The target was a DUF4440 domain-containing protein from Rhodobacterales.

Target sequence: MTDTKDCAALQAREHARCAALMAGDAEALDPMLADDLVHIHLNGMADGKASYLAGVRDAYRFRGLSRGDLTIRSYGDFAVMTGPLSQQLEVLSTGQVMDVRAMTTQTWLRQSGEWVLNTCHSTPLQS

Starting minibinder sequence: SNPDDANFSPEEKIIRKILRIILKKLIAIQKKLRKQVANGDSKEKELKIVSKLIKSILLYLVPIQ

A model of the two together, with the target as the first chain:
């Protein structure tokens, strides 16, 4: 079934995305993101792809980043992913580390045979 | 990247600039308080308060996933 293969591929892509974030590897992250990415953060600020990658390169580093159980629903070349995210984020200019938990909703597009992140919206969970 | 170049109003840009100045001062105070606590001074309450203020400002200023 396409749902089973799509689920496995999307799980793998999200884990690879998290690994690139943990490594601060904007070059590895770039092909995992749609050119028209919108990333809405916990505080309501929104990034496009370029500003998101700039943050990864220069502004912050993940000291921890993990997902809980991910729920994936696929609809051909489109998918919706929901699940918890826990992060320990270092703000590089300050050396401060933020311990933050969120629930994310993510949309994905299959482009040229690969799943890329199209939208991410985070809401806070208890901290 | 410069968060003040996002789609913020002129008023919001000013507020964010002020908050970054305050944040820098609070981090300096936090460093001093940490040294005082390490040296046995009774400053744990002040350190906790300053640390909470720092994190509140960062939650406002920083795009956090």
């Amino acid at each position: 079934m396409t749902d089973t293969k799509d689920c496995a591929a999307l799980q793998a892509r999200e884990h690879a995305r998290c690994a690139a974030l943990m490594a601060g590897d904007a070059e590895a992250l770039d092909p995992m993101l749609a050119d028209d990415l919108v990333h809405i953060h916990l505080n309501g600020m929104a990034d496009g792809k370029a500003s998101y990658l700039a943050g990864v390169r220069d502004a912050y580093r993940f000291r921890g980043l993990s997902r809980g159980d991910l729920t994936i629903r696929s609809y051909g070349d489109f998918a919706v992913m929901t699940g918890p995210l826990s992060q320990q984020l270092e703000v590089l200019s300050t050396g401060q580390v933020m311990d933050v938990r969120a629930m994310t909703t993510q949309t994905w597009l299959r482009q040229s045979g690969e799943w890329v992140l199209n939208t991410c919206h985070s809401t806070p969970l208890q901290s | 990247s410069n968060p003040d170049d996002a789609n913020f109003s002129p008023e919001e840009k000013i507020i964010r600039k002020i908050l970054r100045i305050i944040l820098k001062k609070l981090i300096a105070i936090q460093k001093k308080l940490r040294k005082q606590v390490a040296n046995g001074d009774s400053k744990e309450k002040e350190l906790k308060i300053v640390s909470k203020l720092i994190k509140s400002i960062l939650l406002y200023l920083v795009p956090i996933q």

All structures and binding effects described here came from computation, and none was measured.

## Candidate 1: position 8

Swapping F to W at binder position 8 left predicted binding about where it was. Both rings rested against target M45 from a loop near the binder's N terminus. The larger indole found no additional partner, and F8 stayed.

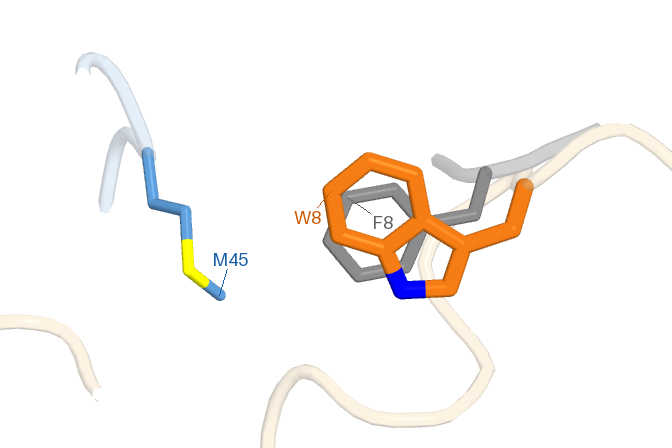
F to W at position 8 beside target M45, with the old side chain in gray, the new one in orange and the target in blue. In every panel, a dashed line is a polar contact in that particular model; the description keeps to bonds found in a majority of the models.

## Candidate 2: position 54

With I to F at position 54, the candidate came out far behind in the prediction. I54, in the binder's third helix, had lain against target Q96, whereas the variant could not be placed reliably on the target. A rigid ring may have been too bulky for that spot. I54 was retained.

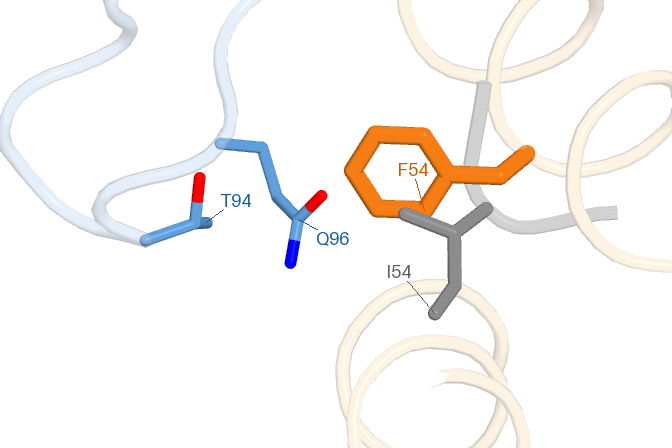
I to F at position 54, with target T94 and Q96.

## Candidate 3: position 62

V to F at position 62, in the binder's C-terminal loop, was predicted to improve binding. Like the valine, F62 made a backbone hydrogen bond to target N43 and touched V91, but it also reached T94. The ring probably covered this partly nonpolar patch more fully.

Elsewhere, binder K55 gained a hydrogen bond to the backbone of target D99, and the backbone of binder P63 gained one to target H41. Binder I27 lost contact with T94, and binder L59 lost its backbone bond to N43. This candidate became the baseline.

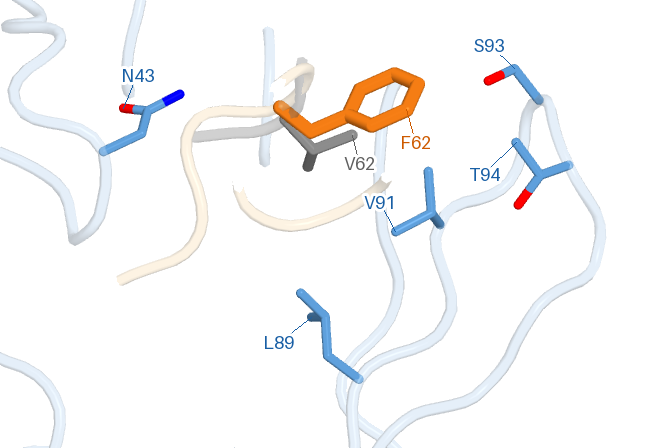
V to F at position 62, with target N43, L89, V91, S93 and T94.

## Candidate 4: position 63

The modelled interface improved with P to K at position 63. The proline had touched target H41 and bonded to it through the backbone. The lysine lay along target H41, M45 and D47, formed a salt bridge with D47, and made a backbone hydrogen bond to target Y60 instead.

Lysine seemed to suit this site because its hydrocarbon stem could lie against the histidine and methionine while its positive tip met the aspartate. K63 joined F62 in the baseline.

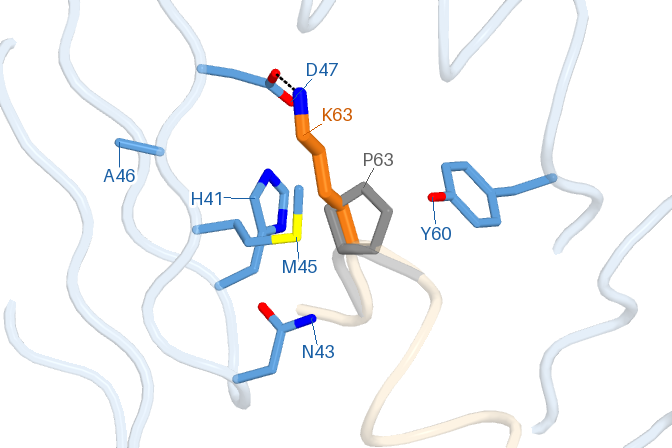
P to K at position 63, with target H41, N43, M45, A46, D47 and Y60.

## Candidate 5: positions 34, 51, 53 and 62

This candidate combined R to K at position 34, S to N at 51, L to G at 53 and F to E at 62, and was predicted to impair binding severely. The first three positions had no lasting contact with the target before or after. E62 kept the backbone bond to target N43 but lost the ring's contacts with V91 and T94.

A carboxylate was probably a poor match for that patch, though glycine could also have weakened the third helix. The effects could not be separated, and none of the swaps was kept.

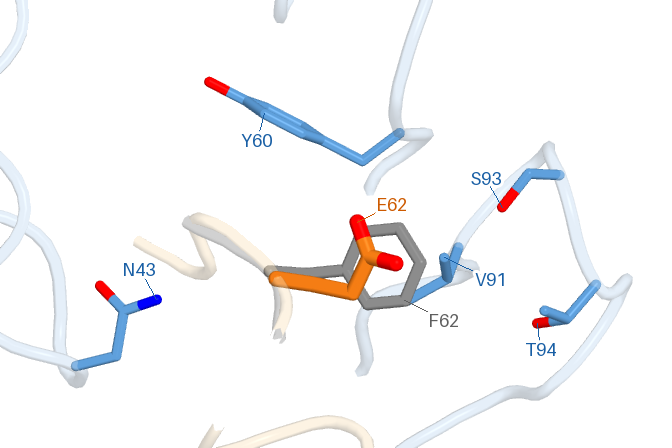
F to E at position 62, with target N43, Y60, V91, S93 and T94.

## Candidate 6: positions 3, 21, 29 and 62

P to S at position 3, I to P at 21, I to K at 29 and F to E at 62 together fell far behind the baseline in the prediction. No dependable binding pose emerged. Of the original residues, only F62 had consistently engaged the target. Losing its ring was one plausible cause, and a proline disrupting the binder's second helix was another. The set was dropped.

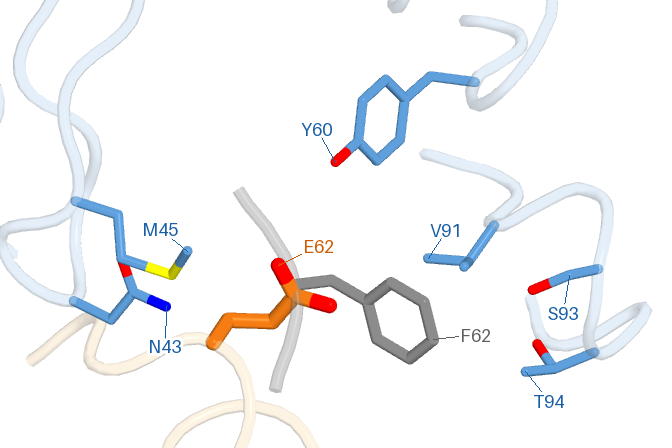
F to E at position 62, with the variant laid onto the baseline's pose beside target N43, M45, Y60, V91, S93 and T94.

## Candidate 7: positions 16, 55, 62 and 64

The modelled interface deteriorated sharply with R to Y at position 16, K to H at 55, F to L at 62 and I to A at 64. Binder I64 had nestled among target L42, Y60, L89, M98 and V100, with a backbone-to-backbone hydrogen bond to L42. The alanine lost that bond and only grazed target H41, Y60 and L89.

L62 held target N43 and V91 but no longer reached T94, which binder I27 touched again. H55 traded the bond to target D99 for a bond to Q96 and contact with M98, while position 16 still just brushed M45. Binder Q65 also lost its hydrogen bond to target H39 and its contact with target F62.

Emptying the hydrophobic site around position 64 looked the likeliest cause, although no candidate isolated it. The baseline stood.

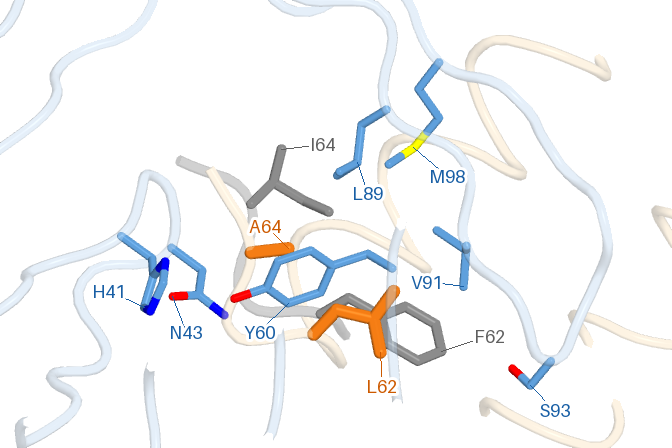
I to A at position 64 and F to L at 62, with target H41, N43, Y60, L89, V91, S93 and M98.

## Candidate 8: positions 27, 62, 63 and 64

Combining I to F at position 27, F to K at 62, K to W at 63 and I to V at 64 was predicted to impair binding greatly. The variant's placement was too uncertain to read contacts from. The swaps removed the ring at target V91 and the charge facing D47, shortened the side chain beside L42, and enlarged the one beside Q96. Any of these could have contributed, and all were discarded.

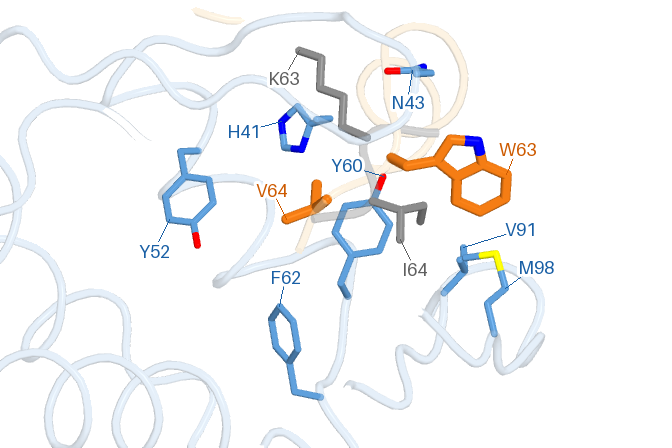
I to V at position 64 and K to W at 63, with target H41, N43, Y52, Y60, F62, V91 and M98.

## Candidate 9: position 13

K to R at position 13 made no appreciable difference to the prediction. This site in the binder's second helix stayed positively charged, and neither residue engaged the target consistently. The baseline kept K13.

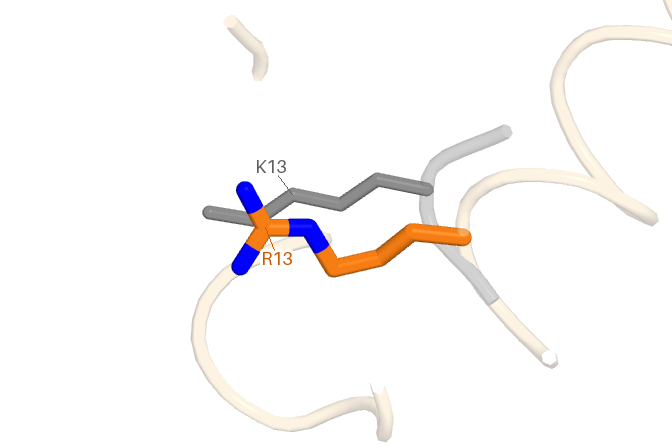
K to R at position 13, with no target residue near enough to be drawn.

## Candidate 10: position 8

Predicted binding held level with F to M at position 8. The methionine only skimmed target M45, where the ring had made fuller contact. Together with the tryptophan result, this suggested that the contact did not depend on a particular large hydrophobic side chain. F8 remained.

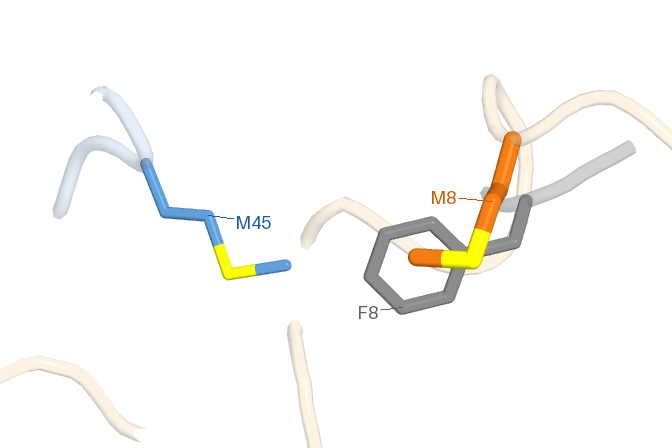
F to M at position 8, with target M45.

## Candidate 11: position 62

F to Y at position 62 came out even with the baseline in the prediction. Tyrosine preserved the contacts with target N43, V91 and T94 and added a hydrogen bond to S93. That bond may have done little more than replace bonds to water, leaving the shared ring as the useful feature. F62 stayed.

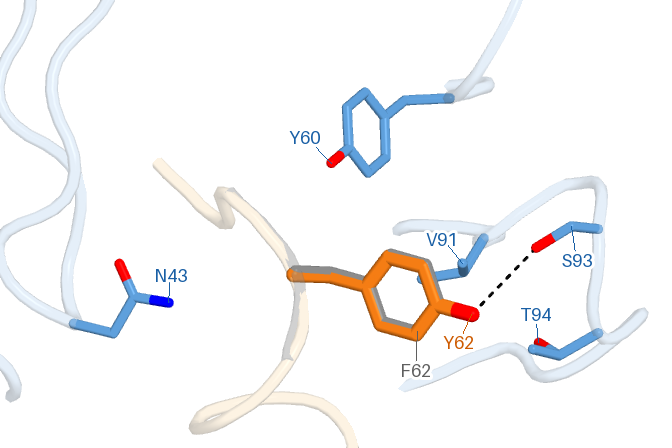
F to Y at position 62, with target N43, Y60, V91, S93 and T94.

## Candidate 12: position 23

L to K at position 23 was predicted to impair binding. The leucine, in the second helix, had only brushed target T94, while the lysine made fuller contact, so the contacts did not explain the loss. The leucine may have helped hold the binder's helices together, and it was retained.

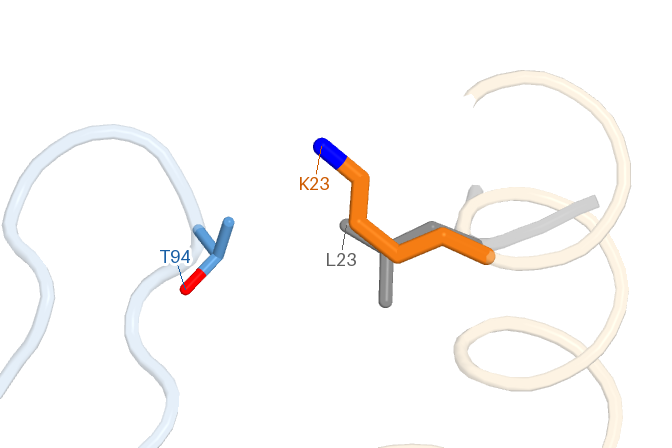
L to K at position 23, with target T94.

## Candidate 13: position 65

With Q to H at position 65, the binder's last residue, the prediction was essentially unchanged. The glutamine had hydrogen-bonded to target H39 and Y52. The histidine gave up those bonds but stayed against target Y52 and F62, gained contacts with H41 and L89, and added a backbone bond to S122 alongside the one to Q87. Gains and losses apparently balanced, and Q65 was kept.

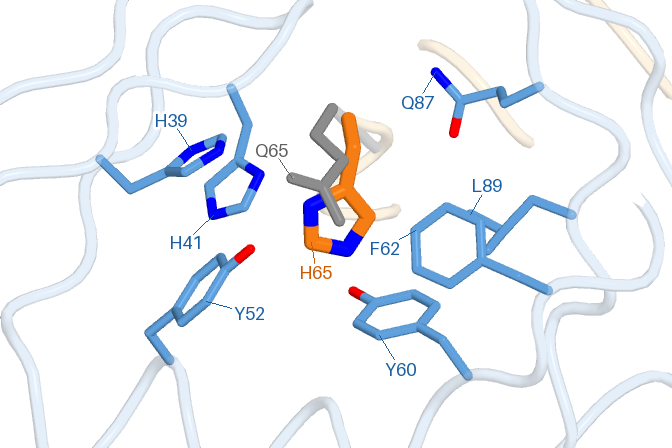
Q to H at position 65, with target H39, H41, Y52, Y60, F62, Q87 and L89.

## Candidate 14: position 54

The modelled interface deteriorated with I to M at position 54. The methionine still touched target Q96, but binder Q30 lost its hydrogen bond to that residue. Given the earlier phenylalanine result, the compact, branched shape of isoleucine seemed to matter more than hydrophobicity alone. I54 stayed.

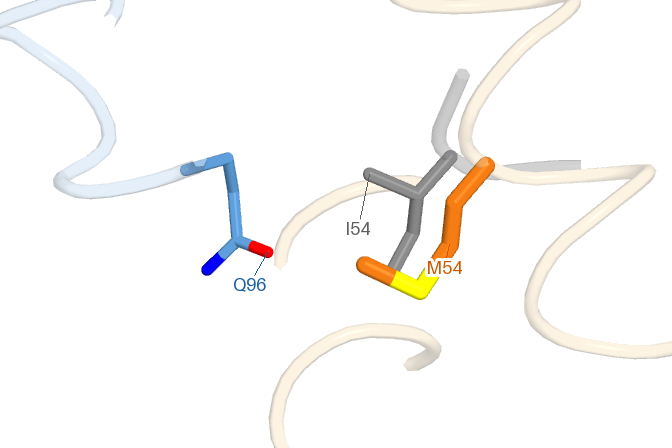
I to M at position 54, with target Q96.

## Candidate 15: positions 16, 23, 59 and 62

R to H at position 16, L to T at 23, L to V at 59 and F to Y at 62 put this candidate far behind in the prediction. Positions 16 and 23 lost their faint contacts with target M45 and T94, respectively. V59 touched target L42, whereas the leucine had reached V100. Y62 kept N43 and V91 and bonded to S93, but lost T94.

Since the tyrosine had been neutral alone, the other swaps or their combination were probably responsible. Threonine and valine both favor helices less than leucine does. Nothing was carried forward.

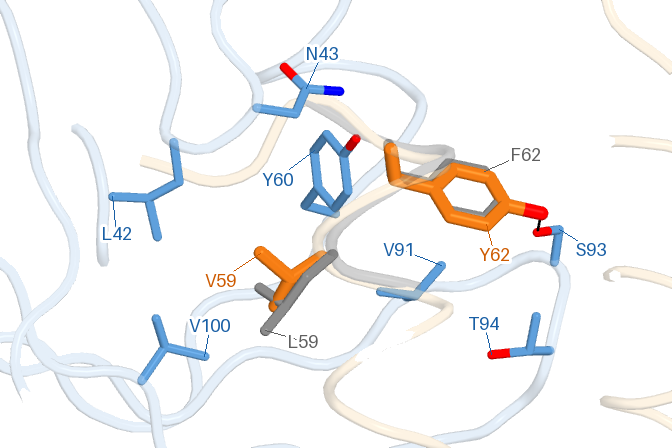
F to Y at position 62 and L to V at 59, with target L42, N43, Y60, V91, S93, T94 and V100.

## Candidate 16: position 63

K to L at position 63 was predicted to impair binding heavily. The lysine had spanned target H41, M45 and D47, while the leucine variant settled into no trustworthy pose. Leucine could not form the salt bridge, which supported a role for the charge. Uncharged proline had still allowed a pose, however, so leucine's branched bulk may also have fitted poorly. K63 remained.

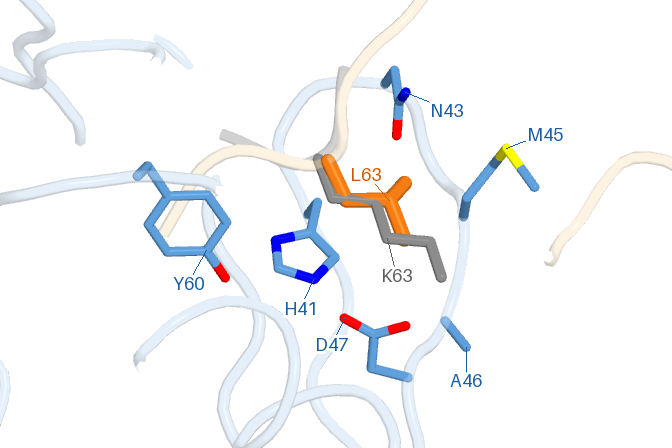
K to L at position 63, with target H41, N43, M45, A46, D47 and Y60.

## Candidate 17: positions 13, 45, 58 and 59

K to R at position 13, K to I at 45, L to I at 58 and L to M at 59 came out ahead in the prediction. Positions 13 and 45 made no persistent contact with the target either way. In the third helix, I58 kept the leucine's contacts with target Q96 and M98 and added T94. M59 left target V100 for L42 and M98 and restored the backbone bond to N43.

Binder I64 lost contact with target M98, and binder Q65 lost its hydrogen bond to H39 while gaining a backbone bond to S122. The swap at 13 had been neutral alone, and a better fit around target M98 was a plausible explanation, but no single swap could be credited. All four entered the baseline.

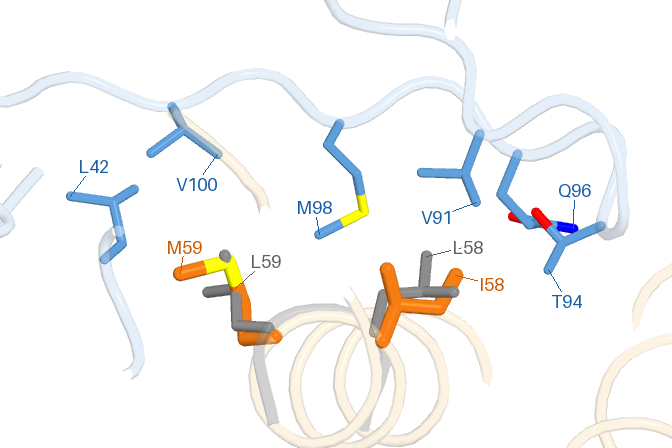
L to I at position 58 and L to M at 59, with target L42, V91, T94, Q96, M98 and V100.

## Candidate 18: positions 8, 54, 61 and 62

With F to A at position 8, I to L at 54, L to A at 61 and F to N at 62, the modelled interface deteriorated drastically. No credible bound arrangement was found. Binder F8 had rested on target M45, I54 on Q96, and F62 on V91 and T94, while L61 had grazed N43 and M45. Earlier single swaps pointed to positions 54 and 62 as sensitive, but the loss could not be apportioned. The baseline was unchanged.

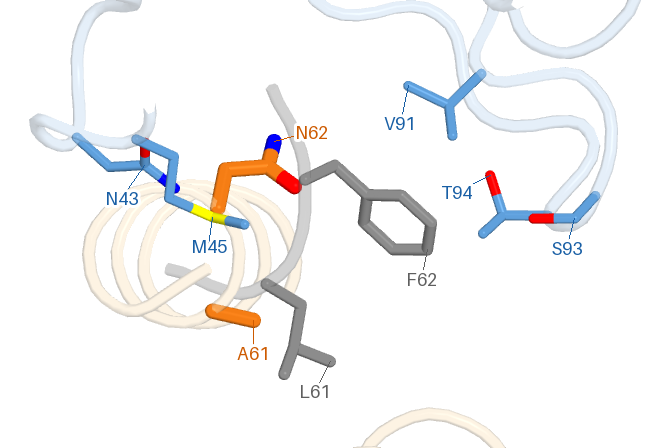
F to N at position 62 and L to A at 61, with the variant laid onto the baseline's pose beside target N43, M45, V91, S93 and T94.

## The resulting design

Candidate 17 was the best overall and came out far ahead of the starting binder in the prediction, with a confidently modelled interface. It carried R13, I45, I58, M59, F62 and K63.

Final sequence: SNPDDANFSPEERIIRKILRIILKKLIAIQKKLRKQVANGDSKEIELKIVSKLIKSIIMYLFKIQ

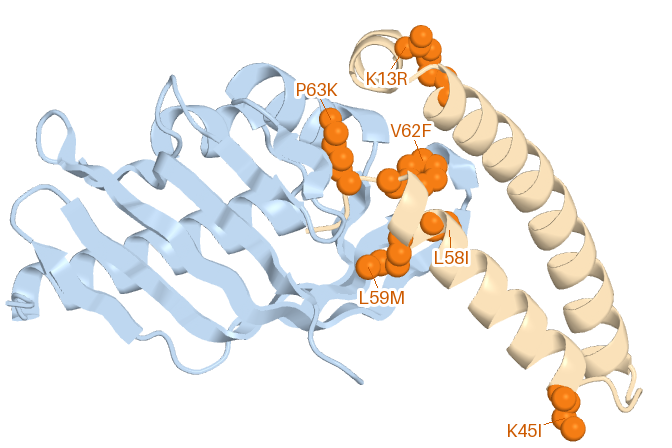
The whole final complex, with the target in pale blue, the binder in pale orange and the side chains that differ from the start as orange spheres.

## What the predictions favored

The binder's third helix and C-terminal loop carried most of the modelled interface. The predictions favored an aromatic ring, F or Y, at binder position 62 against target V91 and T94, and lysine at 63 to pair with target D47. Binder I64 filled the hydrophobic site at target L42, L89 and V100, although it was only ever replaced alongside other swaps. Backbone hydrogen bonds to target L42 and N43 held this stretch in place.

In the helix, the predictions favored isoleucine at 54 beside target Q96 and, as part of a combined change, I58 and M59 around target M98. They tolerated W or M at binder position 8, either K or R at 13, and Q or H at 65.

The single swaps to avoid, by prediction, were F or M at 54, L at 63 and K at 23. Combinations that removed the ring at 62 or shortened 64 also fell far behind in the prediction, though other swaps in those sets may have shared the blame.